# Side-chain changes in a minibinder against an arthropod DUF7153 protein

The surface covered by the binder comprised an exposed strand, the loop following it, and a neighbouring helical face where hydrophobic side chains lay among charged ones. It belonged to a DUF7153 domain-containing protein from Arthropoda, and the binder was a 92-residue minibinder. All structures here were predicted by computation, and all outcomes were calculated from their interfaces rather than measured.

Target sequence: MCNGAGYEEVASIIKPSLDDPIPNRTGYIISAFRVFPGEDREKLEKNWLTWTGARQVYASLPRHLGLRRLTFHKKLFPDGGITYVLMCECSALVQHVTEALVFVDHLRARCCGYTALYRPVDVF

Starting binder sequence: GKKYTFEVSFKGKKYTITSNEDDLKAKYKPFKGVQKAIDKYVKAVKKAGKPTAKLDKAFEKAVDKYLEELPGEEQLKLFIEIEEIILKRLEQ

Structure prediction before any mutation:
Amino acid sequence: MCNGAGYEEVASIIKPSLDDPIPNRTGYIISAFRVFPGEDREKLEKNWLTWTGARQVYASLPRHLGLRRLTFHKKLFPDGGITYVLMCECSALVQHVTEALVFVDHLRARCCGYTALYRPVDVF
Amino acid sequence: GKKYTFEVSFKGKKYTITSNEDDLKAKYKPFKGVQKAIDKYVKAVKKAGKPTAKLDKAFEKAVDKYLEELPGEEQLKLFIEIEEIILKRLEQ
Repeated sequence: MCNGAGYEEVASIIKPSLDDPIPNRTGYIISAFRVFPGEDREKLEKNWLTWTGARQVYASLPRHLGLRRLTFHKKLFPDGGITYVLMCECSALVQHVTEALVFVDHLRARCCGYTALYRPVDVF
Repeated sequence: GKKYTFEVSFKGKKYTITSNEDDLKAKYKPFKGVQKAIDKYVKAVKKAGKPTAKLDKAFEKAVDKYLEELPGEEQLKLFIEIEEIILKRLEQ
């Protein structure tokens, strides 16, 4: 779960513009991973593409869903735990929700985190 | 070929990757092991008609040992180059 407050961006990949208009159908595939104290944070943050499912999103998300940006975030909690979040911005997700849910099921089977689809609350 | 510009960031530092068909091959640095993995994956995906979770996992296992030793920013750069090569070959 990503509440936005206190999350620090660790890494990002921004795909090139395709000269398409910016659609009002943007949605997000968001995966959250809770990590306990004692894990090697430097290694996890370096290798995020490997364990978050980001490679599968980049390589295999159907192109018509419009993957624009992958961002990887972290938040430290007072109990010493850390939550990592992978956020996948898709410009046409709302138009293809059923197909996106099928893809999320594949991610859930592959990754040990919690993955869900989100629509922006504030579409301006 | 068509030129692509990717923006990546890692721990506060930003990098721009500019690639086209010829540049992708020239930037392919961890050579024979990764090239072999790409060739095997593309062939198998074309035979299956689509990527599958099994093929993706086998590919990732084959290349992870080359990527995980790199600095984080170099992992991102090489990742993009590898994935763009695969995408181009699958379009052929």

In the starting model, the binder's first strand paired with target Val10, Ser12 and Ile14 through backbone hydrogen bonds. Its third helix faced target Arg55 and Arg110, while its fourth covered target Ile13, Trp48, Leu49 and Tyr58. Each design was made from the running best, initially this starting sequence, and compared with it.

## The end of the paired strand

The first design combined Tyr4Leu + Thr5Val + Phe10His, and the modelled interface deteriorated. Binder Tyr4 had rested against target Pro16, a contact that leucine did not maintain, while position 5 remained marginal. Binder Phe10 had lain against target Glu45 and Lys46, whereas histidine only grazed target Val10 and Ala11. Neighbouring strand contacts also disappeared, but no single change could be blamed.

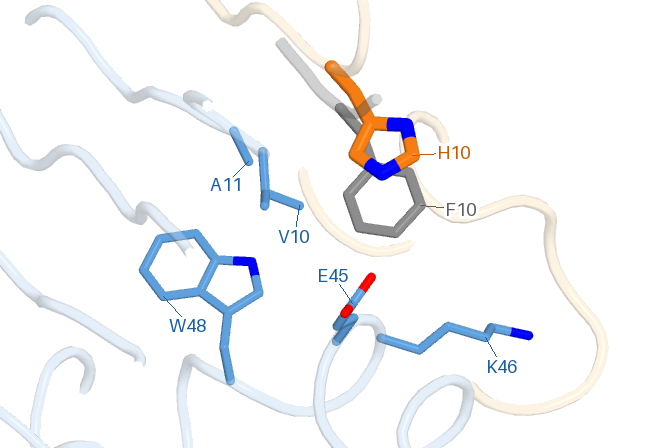
Phe10His is shown with target Val10, Ala11, Glu45, Lys46 and Trp48, with the old side chain in gray, the new one in orange and target residues in blue. Each close-up shows one of several predicted models, with close polar atoms joined by dashes; the text goes by what most predictions agree on, which may be fewer bonds.

Phe10Asp alone also made the modelled interface deteriorate. The packing against target Glu45 and Lys46 was again lost, as were hydrogen bonds from binder Ser9 to target Glu9 and Ser12. A large aromatic ring probably helped to seat this strand in a way that a short, charged side chain could not.

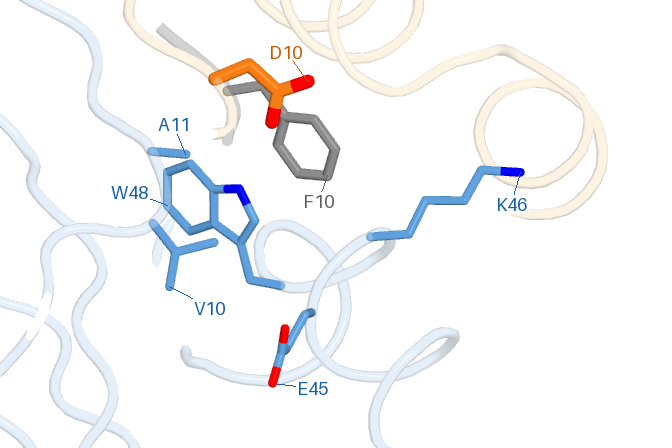
Phe10Asp is shown with target Val10, Ala11, Glu45, Lys46 and Trp48.

## The third helix and outlying positions

With Glu60Asp + Gly72Trp, the modelled interface deteriorated sharply. Binder Glu60 had formed salt bridges with target Arg55 and Arg110, and binder Gly72 had just reached target Lys46. Afterwards the binder could not be placed reliably, so no new contacts could be read. The shorter acid, the bulky tryptophan or both may have been responsible.

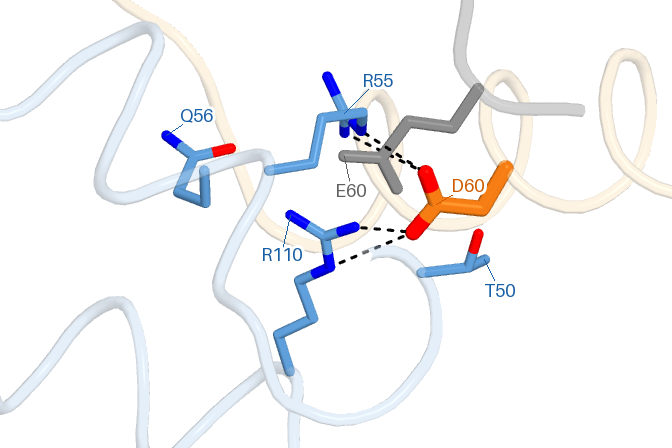
Glu60Asp is shown beside target Thr50, Arg55, Gln56 and Arg110.

Lys57Asn left the modelled interface essentially unchanged. Asparagine formed a hydrogen bond to target Arg110, which lysine had only brushed, but this brought no clear benefit and the change was not kept.

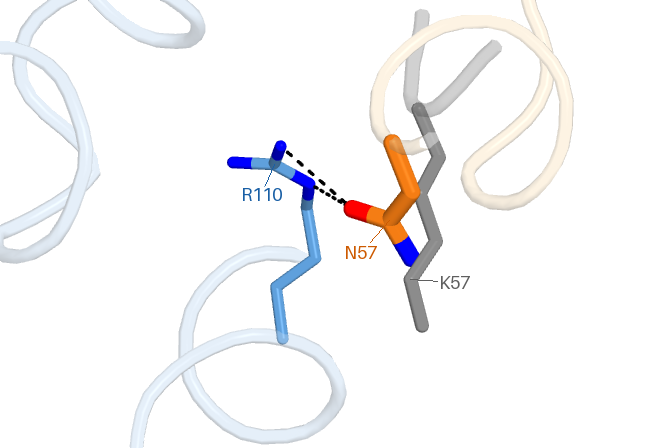
Lys57Asn is shown beside target Arg110.

A large deterioration of the modelled interface followed Ile17Pro. This binder loop residue had made no persistent contact with the target, yet the variant had no dependable placement. Contacts did not explain the result; proline may have disturbed the binder's own fold.

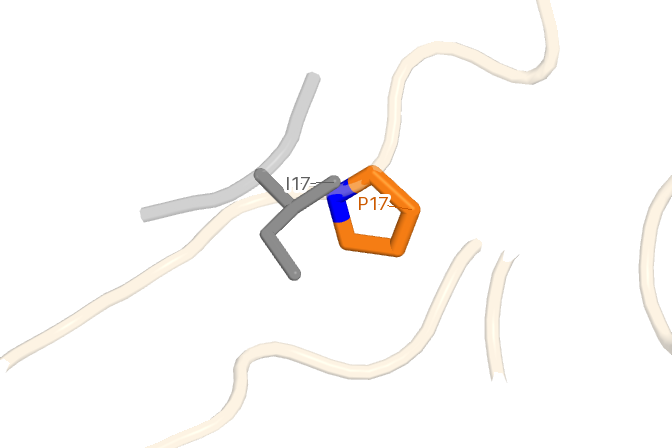
Ile17Pro is shown with no target residue near enough to be drawn.

## The helical face and adjoining strand

The modelled interface improved with Gln75Tyr, which became the running best. Glutamine had leaned on target Lys46 and hydrogen-bonded to target Asn47, whereas tyrosine packed against both. Binder Glu60 and Phe79 also gained contact with target Thr50, and binder Ile80 with target Leu49. The broad ring appeared to settle the helices more closely onto this face.

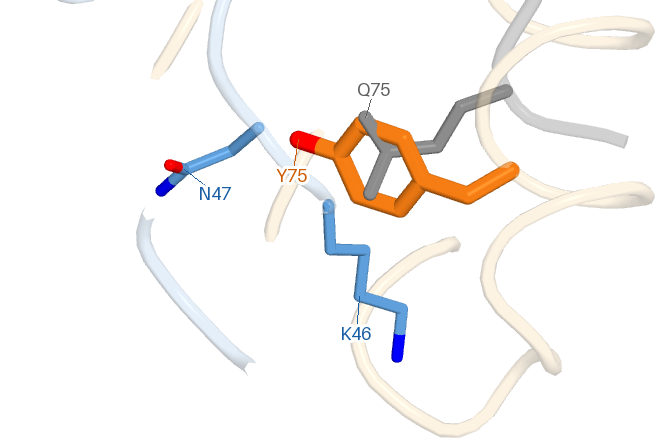
Gln75Tyr is shown with target Lys46 and Asn47.

Phe59Glu caused the modelled interface to deteriorate greatly. Glutamate replaced the ring's packing against target Arg55 with a salt bridge, while binder Asp56 lost its bridge to target Arg110 and binder Ile80 lost contact with target Leu49. Arginine offers a flat surface as well as a charge, and with several binder acids already nearby, a ring was probably more useful than another carboxylate.

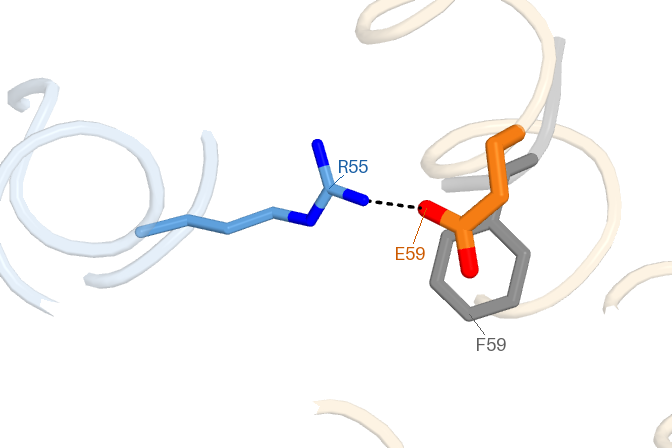
Phe59Glu is shown beside target Arg55.

Under Ser9Asn + Glu83Arg, the modelled interface deteriorated severely. Asparagine kept the backbone pairing with target Ser12 and added a hydrogen bond to it. Arginine at binder position 83 touched target Tyr58 and Ala59 but gave up the salt bridge to target Arg55. Binder Asp56 and Phe59 also lost their arginine contacts, despite gains at binder Tyr75 and Phe79. Repulsion from target Arg55 was a plausible cause, although neither change was tested alone.

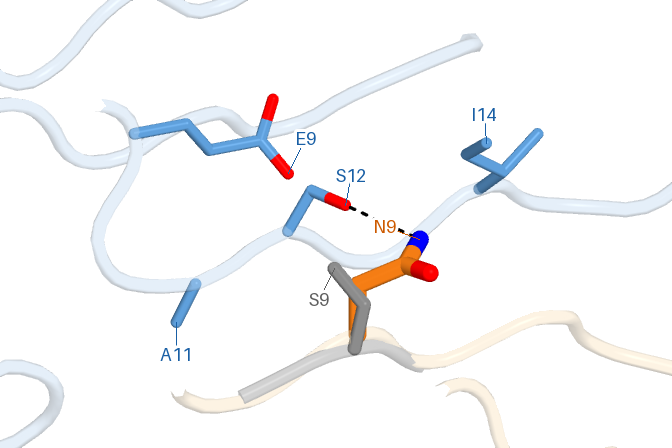
Ser9Asn is shown with target Glu9, Ala11, Ser12 and Ile14.

Leu76Tyr likewise brought a large deterioration in the modelled interface. Leucine had fitted against target Ile13, Trp48 and Leu49; tyrosine retained the latter two and hydrogen-bonded to Trp48. Farther away, binder Asp56 lost both salt bridges and binder Phe79 left target Thr50, suggesting that the larger residue shifted the binder.

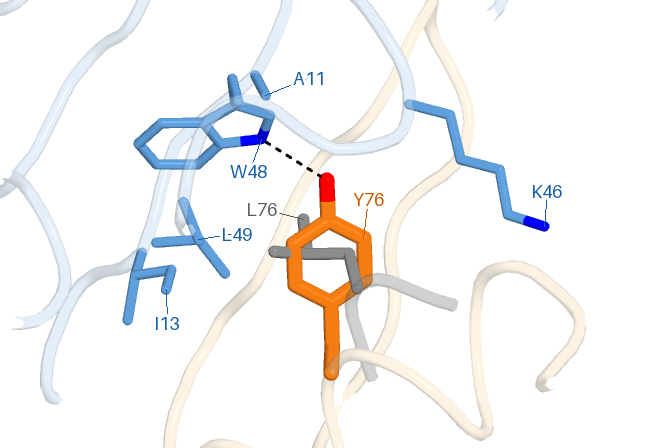
Leu76Tyr is shown among target Ala11, Ile13, Lys46, Trp48 and Leu49.

The next design carried Val8Leu + Phe10Tyr + Ala53Glu, and the modelled interface improved. Binder Tyr10 kept an aromatic ring and made a hydrogen bond to the backbone of target Glu45, in place of the earlier packing. Binder Glu53 lay against target Arg110, which alanine had scarcely reached, while binder Leu8 touched target Ile13 more lightly than valine had. Their contributions could not be separated, and all three joined Tyr75 in the running best.

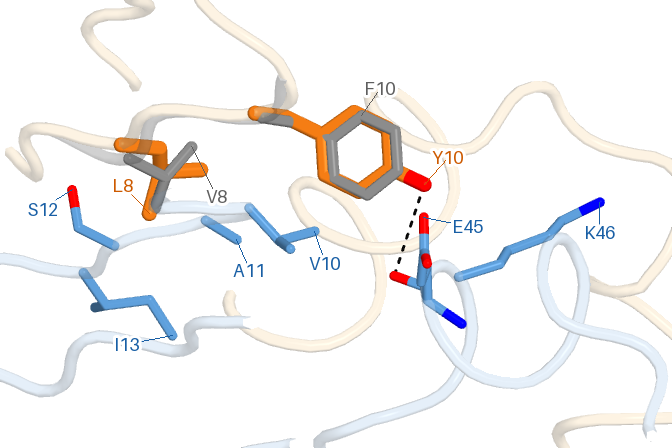
Phe10Tyr and Val8Leu are shown with target Val10, Ala11, Ser12, Ile13, Glu45 and Lys46.

## The fourth helix and the hydrophobic patch

After Leu76Pro, the modelled interface deteriorated steeply. Leucine's packing against target Trp48 and Leu49 gave way to glancing contact with target Lys46 and Leu49. Packing on target Thr50 and Ala59 was also lost, despite some new contacts elsewhere. Proline probably both underfilled the site and distorted the helix.

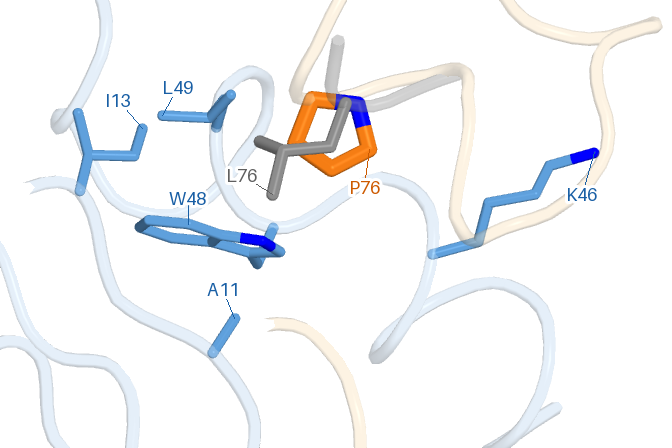
Leu76Pro is shown among target Ala11, Ile13, Lys46, Trp48 and Leu49.

The modelled interface deteriorated with Glu53Asp + Tyr75Trp + Ile80Phe. Aspartate formed a salt bridge with target Arg110 and a hydrogen bond to target His106, tryptophan extended its position's contacts to target Leu49 and Thr50, and phenylalanine kept isoleucine's partners. These apparent gains did not explain the outcome, though two enlarged side chains may have crowded the patch.

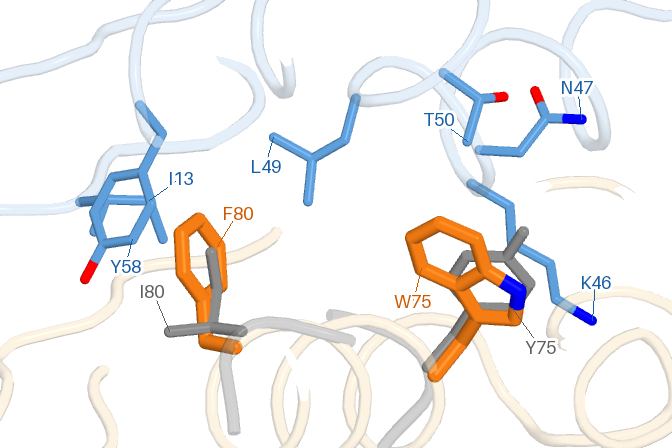
Tyr75Trp and Ile80Phe are shown with target Ile13, Lys46, Asn47, Leu49, Thr50 and Tyr58.

Tyr10Phe + Leu76Tyr made the modelled interface deteriorate greatly. Removing the hydroxyl at binder position 10 removed the hydrogen bond to target Glu45, while binder Tyr76 reached target Ala11 as well as Trp48 and Leu49. Given its earlier effect alone, Leu76Tyr was the likelier main cause.

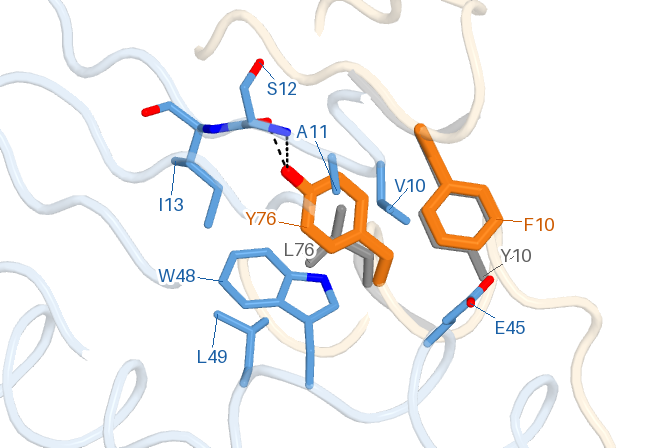
Leu76Tyr and Tyr10Phe are shown with target residues including Val10, Ala11, Glu45, Trp48 and Leu49.

With Phe79Ile the modelled interface held roughly steady, and the running best stayed as it was. Isoleucine retained target Leu49 and Arg55 but not Thr50, and contacts from binder Asp56, Phe59 and Glu60 were lost. Hydrophobic bulk seemed to matter more here than aromaticity.

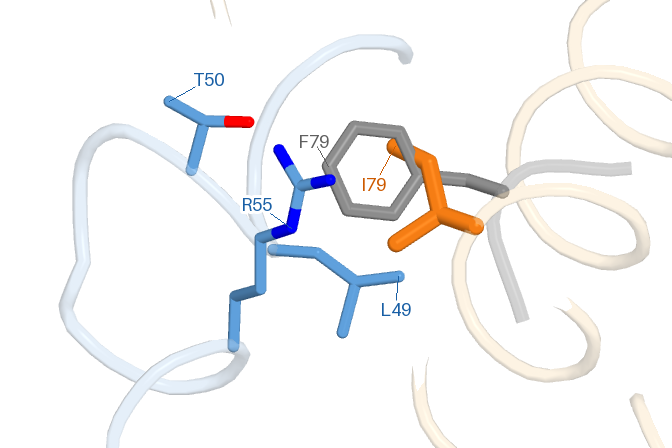
Phe79Ile is shown with target Leu49, Thr50 and Arg55.

## The loop leading into the strand

Phe6Tyr made little difference to the modelled interface and was not carried forward. Tyrosine kept the contact with target Pro16 and added target Lys15, and binder Tyr10 gained packing against target Glu45. The two rings were apparently near equivalents here.

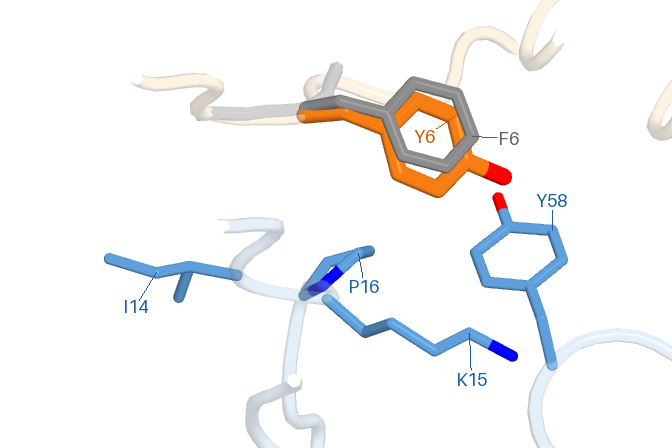
Phe6Tyr is shown with target Ile14, Lys15, Pro16 and Tyr58.

With Phe6Asp + Glu69Gln, the modelled interface improved, and both changes entered the running best. Aspartate exchanged the ring's contact with target Pro16 for a salt bridge to target Lys15 and a hydrogen bond to target Tyr58. Binder position 69 lost its faint contact with target Lys46, and binder Tyr10 gained packing against target Glu45. The new polar contacts pointed to Asp6, but no variant isolated it.

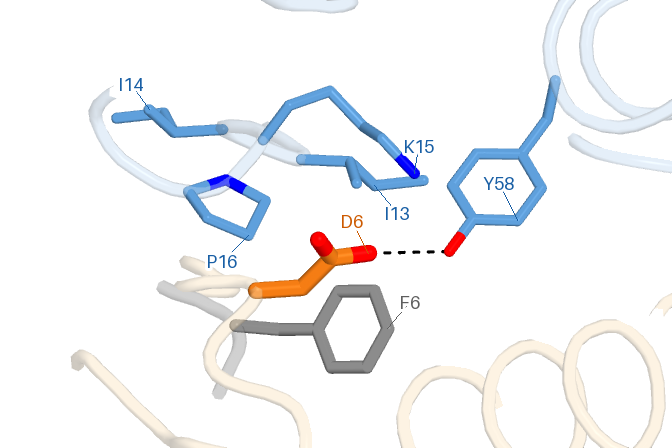
Phe6Asp is shown with target Ile13, Ile14, Lys15, Pro16 and Tyr58.

## The interface as a whole

The best design overall carried Phe6Asp + Val8Leu + Phe10Tyr + Ala53Glu + Glu69Gln + Gln75Tyr. Its modelled interface was confidently predicted and greatly improved over the start.

Final binder sequence: GKKYTDELSYKGKKYTITSNEDDLKAKYKPFKGVQKAIDKYVKAVKKAGKPTEKLDKAFEKAVDKYLEQLPGEEYLKLFIEIEEIILKRLEQ

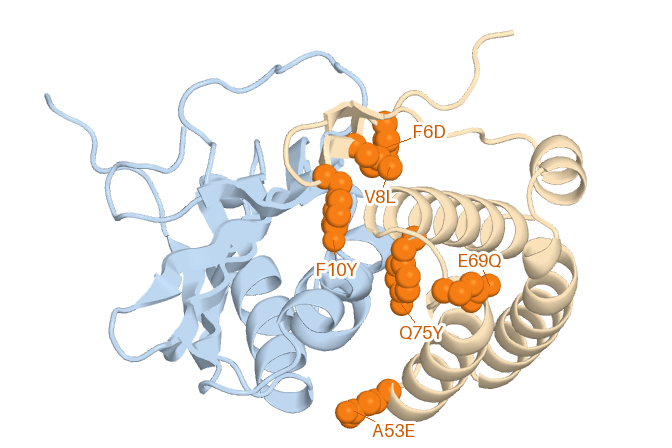
The whole final complex is shown with the target in pale blue, the binder in pale orange and the side chains that differ from the start as orange spheres.

The predictions favored a binder strand paired with target Val10 to Ile14, with a large aromatic residue at binder position 10 beside target Glu45. On the hydrophobic patch around target Leu49, they favored leucine at binder position 76, phenylalanine or isoleucine at 79, and the retained isoleucine at 80, with tyrosine at 75 covering target Lys46 and Asn47. Target Arg55 and Arg110 were best met by binder Asp56, Glu60 and Glu83 together with the ring of Phe59. Acids at binder positions 6 and 53, facing target Lys15 and Arg110, were supported only as parts of combined changes.

The predictions disfavored proline at binder positions 17 and 76, tyrosine at 76, and acids replacing the rings at 10 and 59. Less certainly, because the changes came in groups, they argued against arginine at 83, a shorter acid at 60, and extra bulk at 72, 75 or 80. An added hydrogen bond or salt bridge was not enough on this surface when the surrounding packing and charge pairs were lost.